Interviewer: What is the target, and where does the binder sit?

Designer: It is a Nitrososphaerota protein containing the ligand-binding domain of an AsnC/Lrp transcription regulator. The binder, an antibody Fv, covers a site made of a helix face and neighbouring strands and loops.

Interviewer: The target sequence is: MGWKLPYVMINCEMGSESSVIDKLKPIECVKEVTGVFGNYDVLVKIQSAKVDEIKHTITTRIRSLDKIRCTTTLICSN

The starting Fv is: VH: QVQLQESGPGLVKPSETLSLTCTVSGFSVTSKDLHWVRQAPGKGLEWLGVIEKYGRKNYNTPFTSRLTISVDTSKNQFSLKLSSVTAADTAVYYCARRKGSPLDHWGQGTLVTVSS VL: EIVLTQSPDFQSVTPKEKVTITCRASQSVVFDLHWYQQKPDQSPKLLIKHADELVSGIPSRFSGSGSGTDFTLTINSLEAEDAATYYCQQSNSKSLTFGQGTKLEIK

In silico complex, binder last:
Amino acid sequence: MGWKLPYVMINCEMGSESSVIDKLKPIECVKEVTGVFGNYDVLVKIQSAKVDEIKHTITTRIRSLDKIRCTTTLICSN
Amino acid sequence: QVQLQESGPGLVKPSETLSLTCTVSGFSVTSKDLHWVRQAPGKGLEWLGVIEKYGRKNYNTPFTSRLTISVDTSKNQFSLKLSSVTAADTAVYYCARRKGSPLDHWGQGTLVTVSS
Amino acid sequence: EIVLTQSPDFQSVTPKEKVTITCRASQSVVFDLHWYQQKPDQSPKLLIKHADELVSGIPSRFSGSGSGTDFTLTINSLEAEDAATYYCQQSNSKSLTFGQGTKLEIK
């Protein structure tokens, strides 16, 4: 599958970016968490050998966090 | 019991404003993203827009100049106003709740007819 | 805008047969594709979320598959009560879009 290394772009409630970043870092499949400027507030790099684990992490661990407004998932080519 | 129910006039004159209210129960209008979707007779579903639980709004592009979605937290309601209506706006209008990603609960729908 | 194109638009099917409906997205929605059933004069009802997750209370004859741009809804053994219009819907962008719908009738 081409999405072993997806990126998740996150919009947060204003002023909550640091709190959201701190809650994302301990999640097992989350490899990098970076604040960004632009249309999104936080960029998350996810890595797992199992597609089901990636999907579970995004839908259950990330999207359930308080102060997240929306997310968009991107799959890197290569 | 999660429940959404649309209400408002069933008949609106051309060029006037269509105004609908969705009354919700079993959850707060400030706790979930709340959507309006419509369906012209014999046609498919058309997403109109959302008011997010944090107050930000996003409207489908064809409606950005005519559509207003708002919330009344004291009545646990959210509303739709669509200005300058024509016969093309005749449809069943649904309110719906987003939980996670999908629209998991829908109102029963209310038919609005635009006619002289 | 992410356009969802369903196929077929209409299908007449004999009871107990397998039915396959497809949804193609104009750009990747990864797994953020959901399926709804709408019977005449009723509100849409969520069947499948996240491409392949069956919603509680939905019969197991319904299943979903796919990722990225190509998705499939399958009804393994059609029942008469499954006569309805089926819609796919994506949520991998701030703007939601629906497919045009697939109407199933029973022969």

How should we read the results?

Designer: Every structure and outcome here is computed, and none is measured. Antibody residues are marked VH or VL and numbered sequentially along each chain; unmarked residues are the target's.

Interviewer: Would the antibody bind better or worse after VL Glu53Trp/Asn92His/Lys94Leu?

Designer: Far worse, by prediction. At the start, VL Glu53 in CDR-L2 forms a salt bridge with Lys55, while in CDR-L3, VL Asn92 hydrogen-bonds to the Thr73 backbone and VL Lys94 to Asn11. The variant cannot be placed reliably. Losing those polar contacts may be why, but no single change can be blamed.

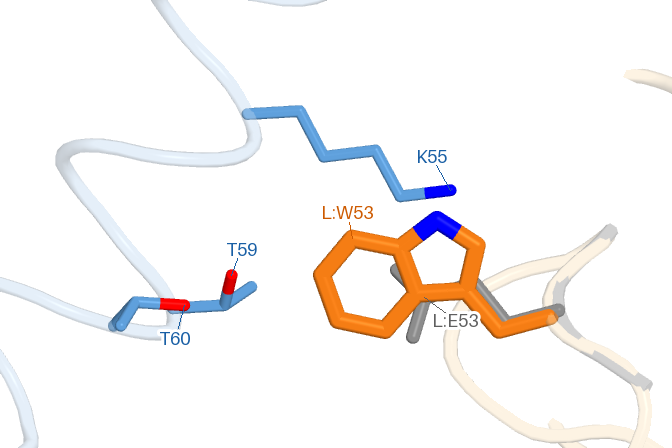
VL Glu53Trp, overlaid on the earlier pose, with the old side chain gray, the new one orange, and target Lys55, Thr59 and Thr60 blue. Only one of the repeated predictions is pictured each time, with dashes for its possible hydrogen bonds; the text goes by what most predictions agree on, which may be fewer bonds.

Interviewer: Would you expect VL Glu53Arg alone to bind less well than the starting design?

Designer: Yes, it is expected to bind much less well, and no dependable pose emerges. Arginine puts a positive charge where glutamate paired with Lys55, probably turning attraction into repulsion.

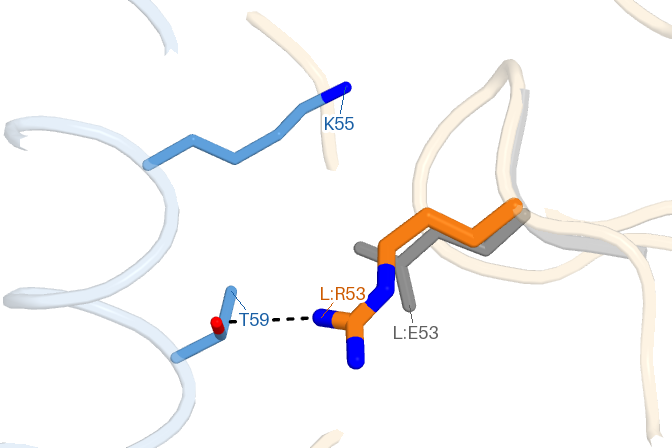
VL Glu53Arg beside target Lys55 and Thr59.

Interviewer: Does VH Lys53Asp, in CDR-H2, reduce binding?

Designer: No, it increases predicted binding, and this variant becomes the current lead. The lysine only grazes Ile68. Aspartate forms a salt bridge with Arg69, hydrogen-bonds to the Met14 backbone and rests against both residues, so an acid seems better suited here. The pose also shifts: VH Glu52 gives up its salt bridge to Arg69, while the VH Thr30 backbone bonds to Arg69 and VH Lys32 reaches the Asp66 backbone.

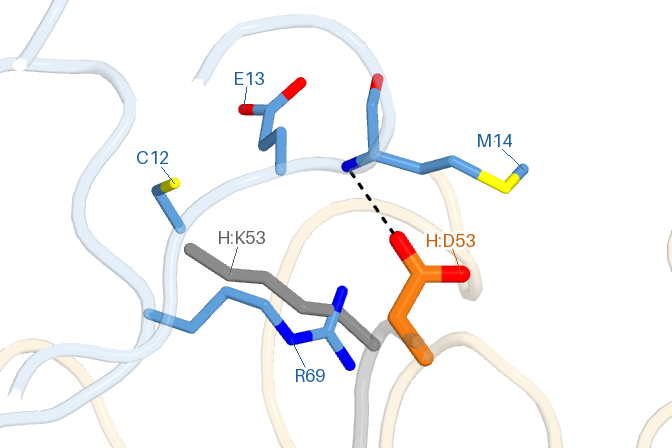
VH Lys53Asp with target Glu13, Met14 and Arg69, the earlier binder overlaid on the new pose.

Interviewer: Could VL Asp32Glu/Lys94Asn weaken the interaction?

Designer: Yes, it is predicted to weaken it greatly. In the current lead, VL Asp32 in CDR-L1 pairs with Arg63, and VL Lys94 bonds to Asn11 and the Asn39 backbone while lying against Tyr40. The variant has no trustworthy pose. A longer acid may fit poorly, or the shorter asparagine may miss its partners.

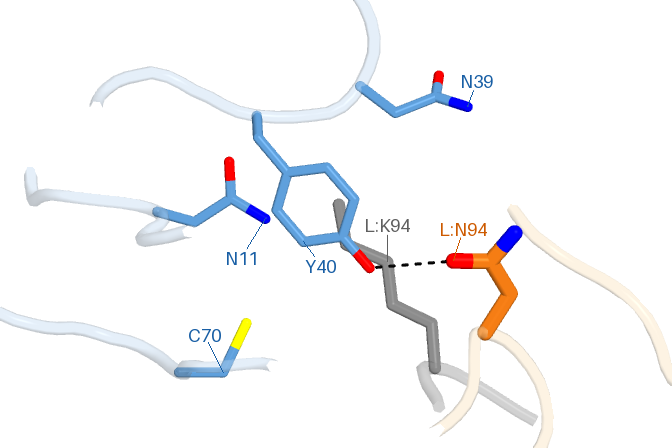
VL Lys94Asn with target Asn11, Asn39, Tyr40 and Cys70.

Interviewer: True or false: VH Gly100Gln changes binding very little.

Designer: False; modelled binding deteriorates sharply, and the antibody's placement becomes uncertain. This CDR-H3 glycine makes backbone-to-backbone hydrogen bonds with Arg69 and Thr71 on a target strand. Such a close approach probably leaves little room for a side chain.

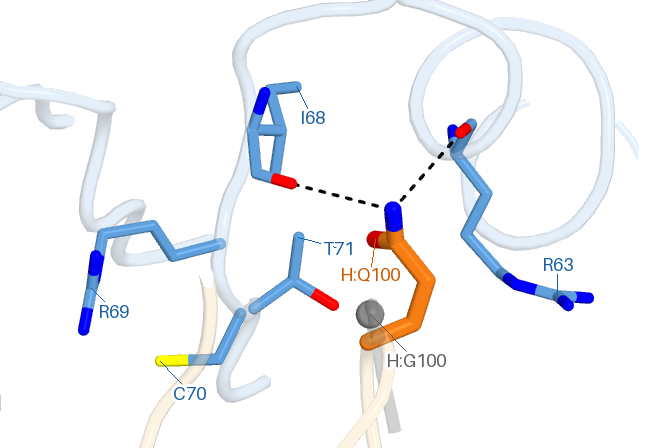
VH Gly100Gln with target Arg63, Arg69, Cys70 and Thr71.

Interviewer: Is the VL Val30Ile/Asn92Gln variant a stronger binder than the current lead?

Designer: Yes, it is predicted to be stronger, and both changes are carried forward. VL Ile30 in CDR-L1 keeps the valine's packing against Thr73 and Ile75, though not Trp3. VL Asn92 has only slight contact in the shifted pose, whereas glutamine bonds to the Thr73 backbone, plausibly through its extra reach. Either change could supply the gain, which comes despite lost hydrogen bonds from VH Arg98 to Thr71 and VL Lys94 to Asn39.

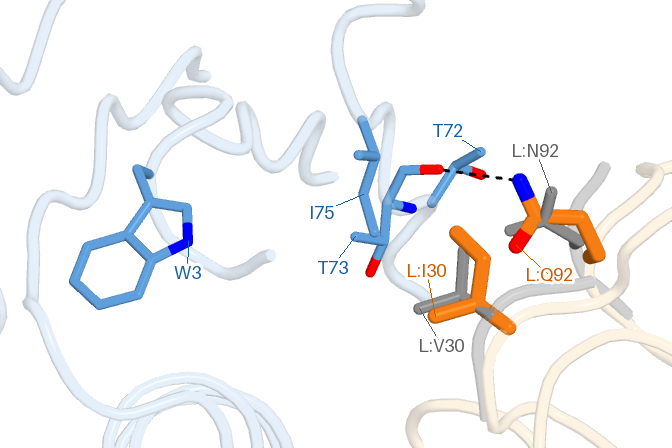
VL Val30Ile/Asn92Gln with target Trp3, Thr72, Thr73 and Ile75.

Interviewer: Would binding be better or worse after VH Gly100Val with VL His50Trp?

Designer: Much worse, the prediction says. Valine keeps the glycine's backbone bonds and presses against Arg63. Tryptophan, in CDR-L2, keeps the histidine's contacts with Lys55 and Thr59 but lacks its hydrogen bond to Arg63. That arginine also trades its salt bridge with VL Asp32 for one with VL Glu53 and lies near the like-charged VL Lys49. Added bulk at either position may unsettle it.

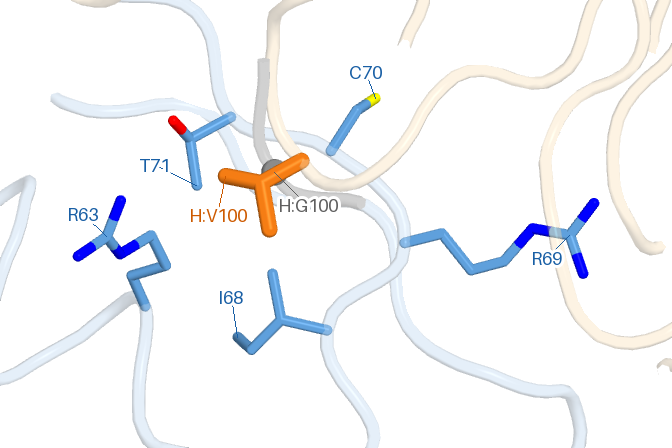
VH Gly100Val with target Arg63, Arg69 and Thr71.

Interviewer: Is VH Ser31Asp with VL Asp52Leu expected to bind less well than the current lead?

Designer: Yes, its predicted binding is far weaker. VH Ser31 in CDR-H1 rests against Glu13, so aspartate there brings negative charges together. In CDR-L2, leucine removes the salt bridge from VL Asp52 to Lys55 and scarcely reaches that lysine. Both look electrostatically unfavourable, and VH Arg56 also loses its salt bridge to Asp41.

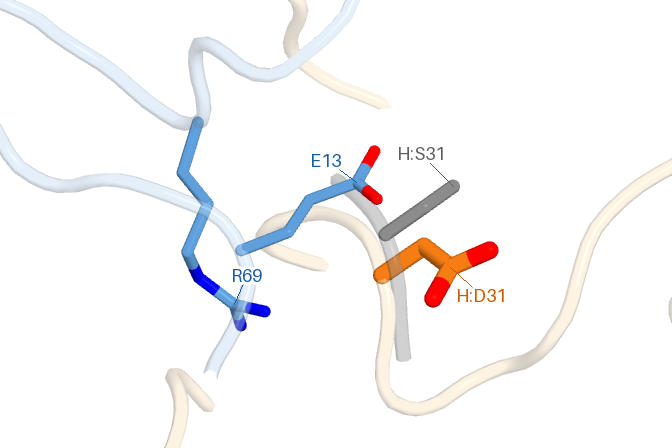
VH Ser31Asp beside target Glu13 and Arg69.

Interviewer: Does VH Thr30Ile/Asp33Ser/Arg98Leu reduce binding?

Designer: No, computed binding improves, making this the current lead. In CDR-H1, VH Ile30 keeps the backbone bond to Arg69 and adds packing against Glu13, while VH Ser33 gives up the aspartate's salt bridge with Arg69. In CDR-H3, VH Leu98 lies against Cys70 as the arginine did. Extra packing and fewer charges to bury may outweigh the lost bridge, though the individual contributions are unknown.

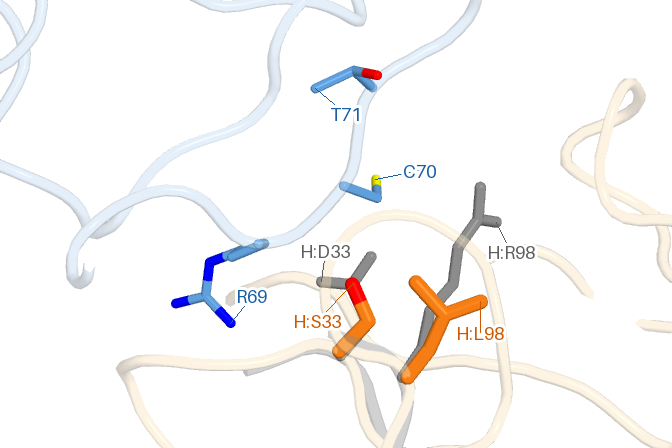
VH Asp33Ser/Arg98Leu with target Arg69, Cys70 and Thr71.

Interviewer: On this new background, could VH Gly100Gln weaken the interaction?

Designer: Yes, a large loss is again predicted. This time there is a pose to inspect: glutamine leans on Arg63, the glycine's backbone bonds to Arg69 and Thr71 disappear, and VH Ser101 loses its packing against Arg63. That supports the idea of crowding.

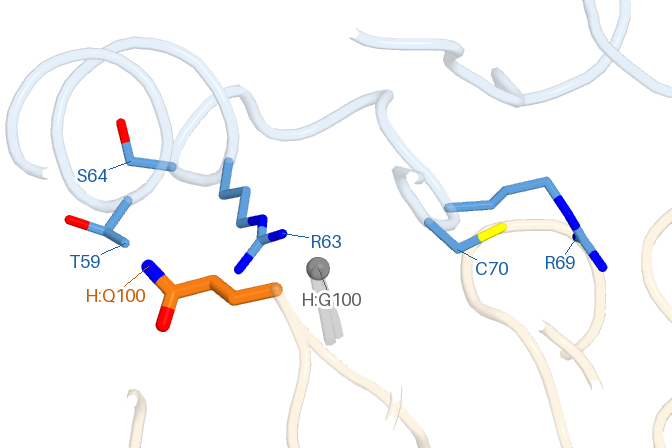
VH Gly100Gln with target Thr59, Arg63, Ser64 and Arg69.

Interviewer: True or false: VH Arg56Val with VL Asp32Asn/His50Leu makes little difference.

Designer: False; predicted binding falls steeply. In the current lead, VH Arg56 in CDR-H2 pairs with Asp41, bonds to the Gly38 backbone and lies against Asn39, while VL Asp32 and VL His50 hold Arg63. Valine and leucine side chains cannot make those polar contacts, and asparagine lacks the charge. That is a likely explanation, although the variant gives no reliable pose to check.

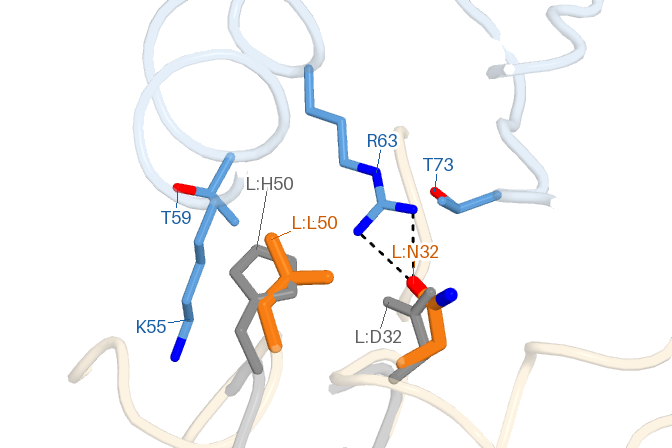
VL Asp32Asn/His50Leu with target Lys55, Thr59 and Arg63.

Interviewer: Does VH Glu52Thr with VL Phe31Tyr/Glu53Leu make a stronger binder than the current lead?

Designer: No, a much weaker one is predicted, with no settled placement. Beforehand, the VH Glu52 backbone bonds to Arg69, VL Glu53 bonds to Thr59, and VL Phe31 in CDR-L1 sits against Lys55, Ile58 and Thr59 on the helix. Leucine cannot keep the Thr59 bond, and tyrosine's hydroxyl may be awkward to bury, but the cause remains unresolved.

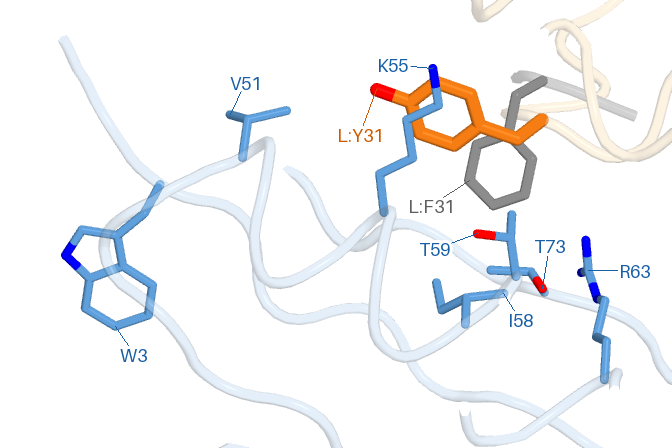
VL Phe31Tyr with target Trp3, Lys55, Ile58 and Thr59.

Interviewer: Better or worse after VH Lys32Tyr/Ser101Asn?

Designer: Worse, as modelled. VH Lys32 in CDR-H1 bonds to the Asp66 backbone and, through its own backbone, to Arg69; tyrosine merely brushes Arg69. VH Asn101 stays against Arg63 and gains a bond to the Thr71 backbone, but VH Gly100 loses its own bond to Thr71. The new contact therefore looks more like an exchange than a gain.

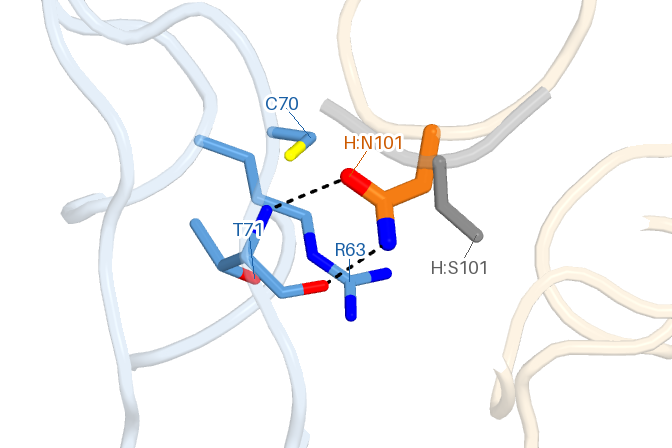
VH Ser101Asn with target Arg63, Cys70 and Thr71.

Interviewer: Would you expect VH Ile30Leu with VL Ile30Val/Phe31Tyr to bind less well?

Designer: Yes, the expected loss is large. VH Leu30 keeps the backbone bond to Arg69 but loses the packing against Glu13. VL Val30 touches Trp3 instead of Thr73 and Ile75, while VL Tyr31 keeps the helix contacts and adds Trp3. VH Arg56 also comes close to Arg69. Lost packing and repulsion may both matter; tyrosine features in another poor variant, but its effect is not isolated.

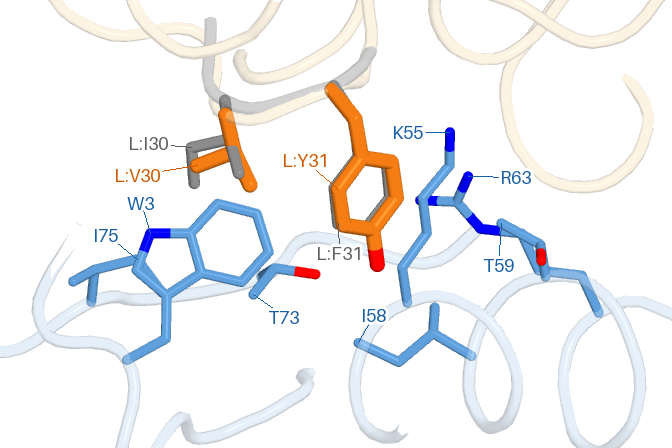
VL Ile30Val/Phe31Tyr with target Trp3, Lys55, Ile58, Thr59, Thr73 and Ile75.

Interviewer: Does VH Glu52Lys/Ser101Asn reduce binding?

Designer: Yes, it lowers predicted binding. VH Lys52 retains the backbone bond to Arg69 and adds contact with Cys70, and VH Asn101 again bonds to Thr71. However, VL Lys94 loses Asn11 and Tyr40, and VH Arg56 approaches Arg69. A more positive CDR-H2 may be a poor neighbour for that target arginine.

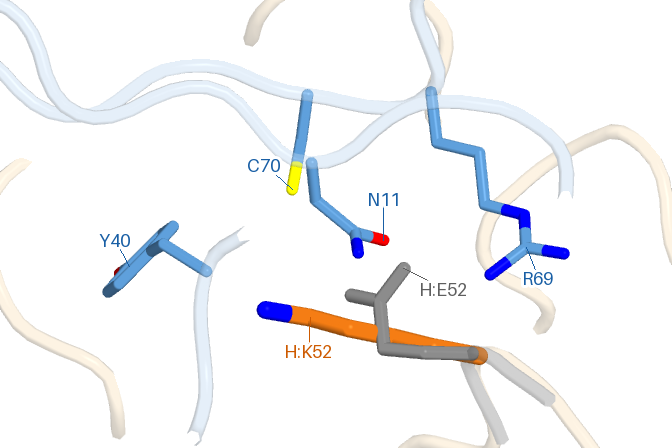
VH Glu52Lys with target Asn11, Tyr40, Arg69 and Cys70.

Interviewer: Could VH Lys32Phe/Gly100Gln weaken the interaction?

Designer: Yes, severely, according to the prediction. Phenylalanine loses the lysine's bonds to Asp66 and Arg69. Glutamine bonds to the Arg63 backbone and keeps the glycine's pairing with Thr71, but not with Arg69, and VH Ser101 comes away from Arg63. Both changes appear to loosen the hold around Arg69.

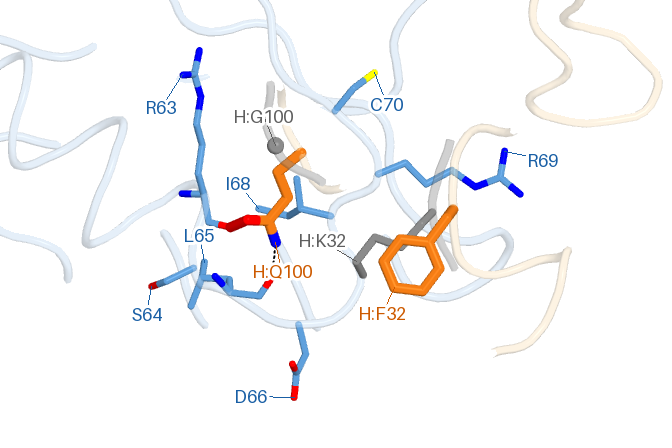
VH Lys32Phe/Gly100Gln with target Arg63, Asp66 and Arg69.

Interviewer: True or false: VH Lys32Tyr alone changes binding very little.

Designer: False; computed binding deteriorates. Tyrosine keeps the backbone bond to Arg69 here, but the bond to Asp66 goes, as does the one from VH Glu52 to Arg69. A new bond from VH Tyr54 to Glu17 apparently does not compensate. Every aromatic replacement tried loses Asp66, suggesting that lysine's flexible reach and amino group matter.

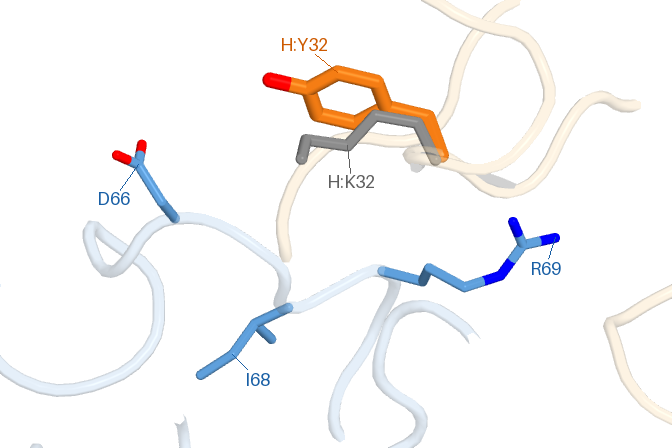
VH Lys32Tyr with target Asp66, Ile68 and Arg69.

Interviewer: Is the VL Asp32Ser variant a stronger binder than the current lead?

Designer: No, it is predicted to be far weaker. The salt bridge to Arg63 gives way to a hydrogen bond from serine, and VH Ser101 also gains a bond to that arginine. Neutral partners seem unable to replace the negative charge.

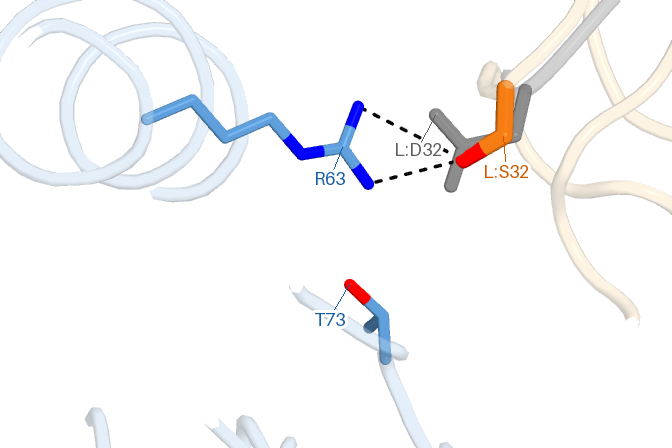
VL Asp32Ser beside target Arg63 and Thr73.

Interviewer: Which design comes out best overall?

Designer: The one carrying VH Thr30Ile/Asp33Ser/Lys53Asp/Arg98Leu and VL Val30Ile/Asn92Gln. It is predicted to bind far better than the start, with a confidently modelled interface.

Its sequence is: VH: QVQLQESGPGLVKPSETLSLTCTVSGFSVISKSLHWVRQAPGKGLEWLGVIEDYGRKNYNTPFTSRLTISVDTSKNQFSLKLSSVTAADTAVYYCARLKGSPLDHWGQGTLVTVSS VL: EIVLTQSPDFQSVTPKEKVTITCRASQSVIFDLHWYQQKPDQSPKLLIKHADELVSGIPSRFSGSGSGTDFTLTINSLEAEDAATYYCQQSQSKSLTFGQGTKLEIK

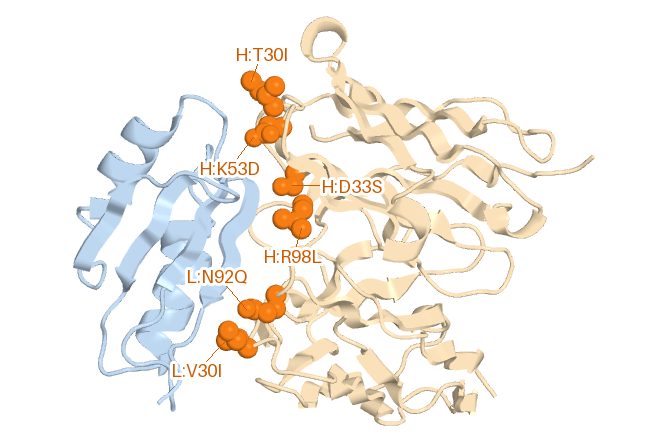
The final complex, with the target pale blue, the binder pale orange and side chains that differ from the start as orange spheres.

Interviewer: So what does this target want from a binder?

Designer: The predictions favour a close backbone fit surrounded by matched charges. The clearest evidence comes from single changes: glycine at VH 100 to pair with Arg69 and Thr71, aspartate at VL 32 for Arg63, lysine at VH 32 for the Asp66 backbone, aspartate over lysine at VH 53 near Arg69, and glutamate over arginine at VL 53 near Lys55 and Thr59.

Combined changes give less certain support to the rest. They favour hydrophobic packing from VH Ile30 on Glu13, VH Leu98 on Cys70, VL Ile30 on Thr73 and Ile75, and VL Phe31 on the helix. They also favour polar partners: VH Arg56 for Asp41, VL His50 for Arg63, VL Asp52 for Lys55, VL Gln92 for Thr73 and VL Lys94 for Asn11.

The predictions argue against bulk at VH 100, aromatics at VH 32, losing the charge at VL 32, and adding positive charge near Lys55 or Arg69. An acid beside Glu13 is probably best avoided too.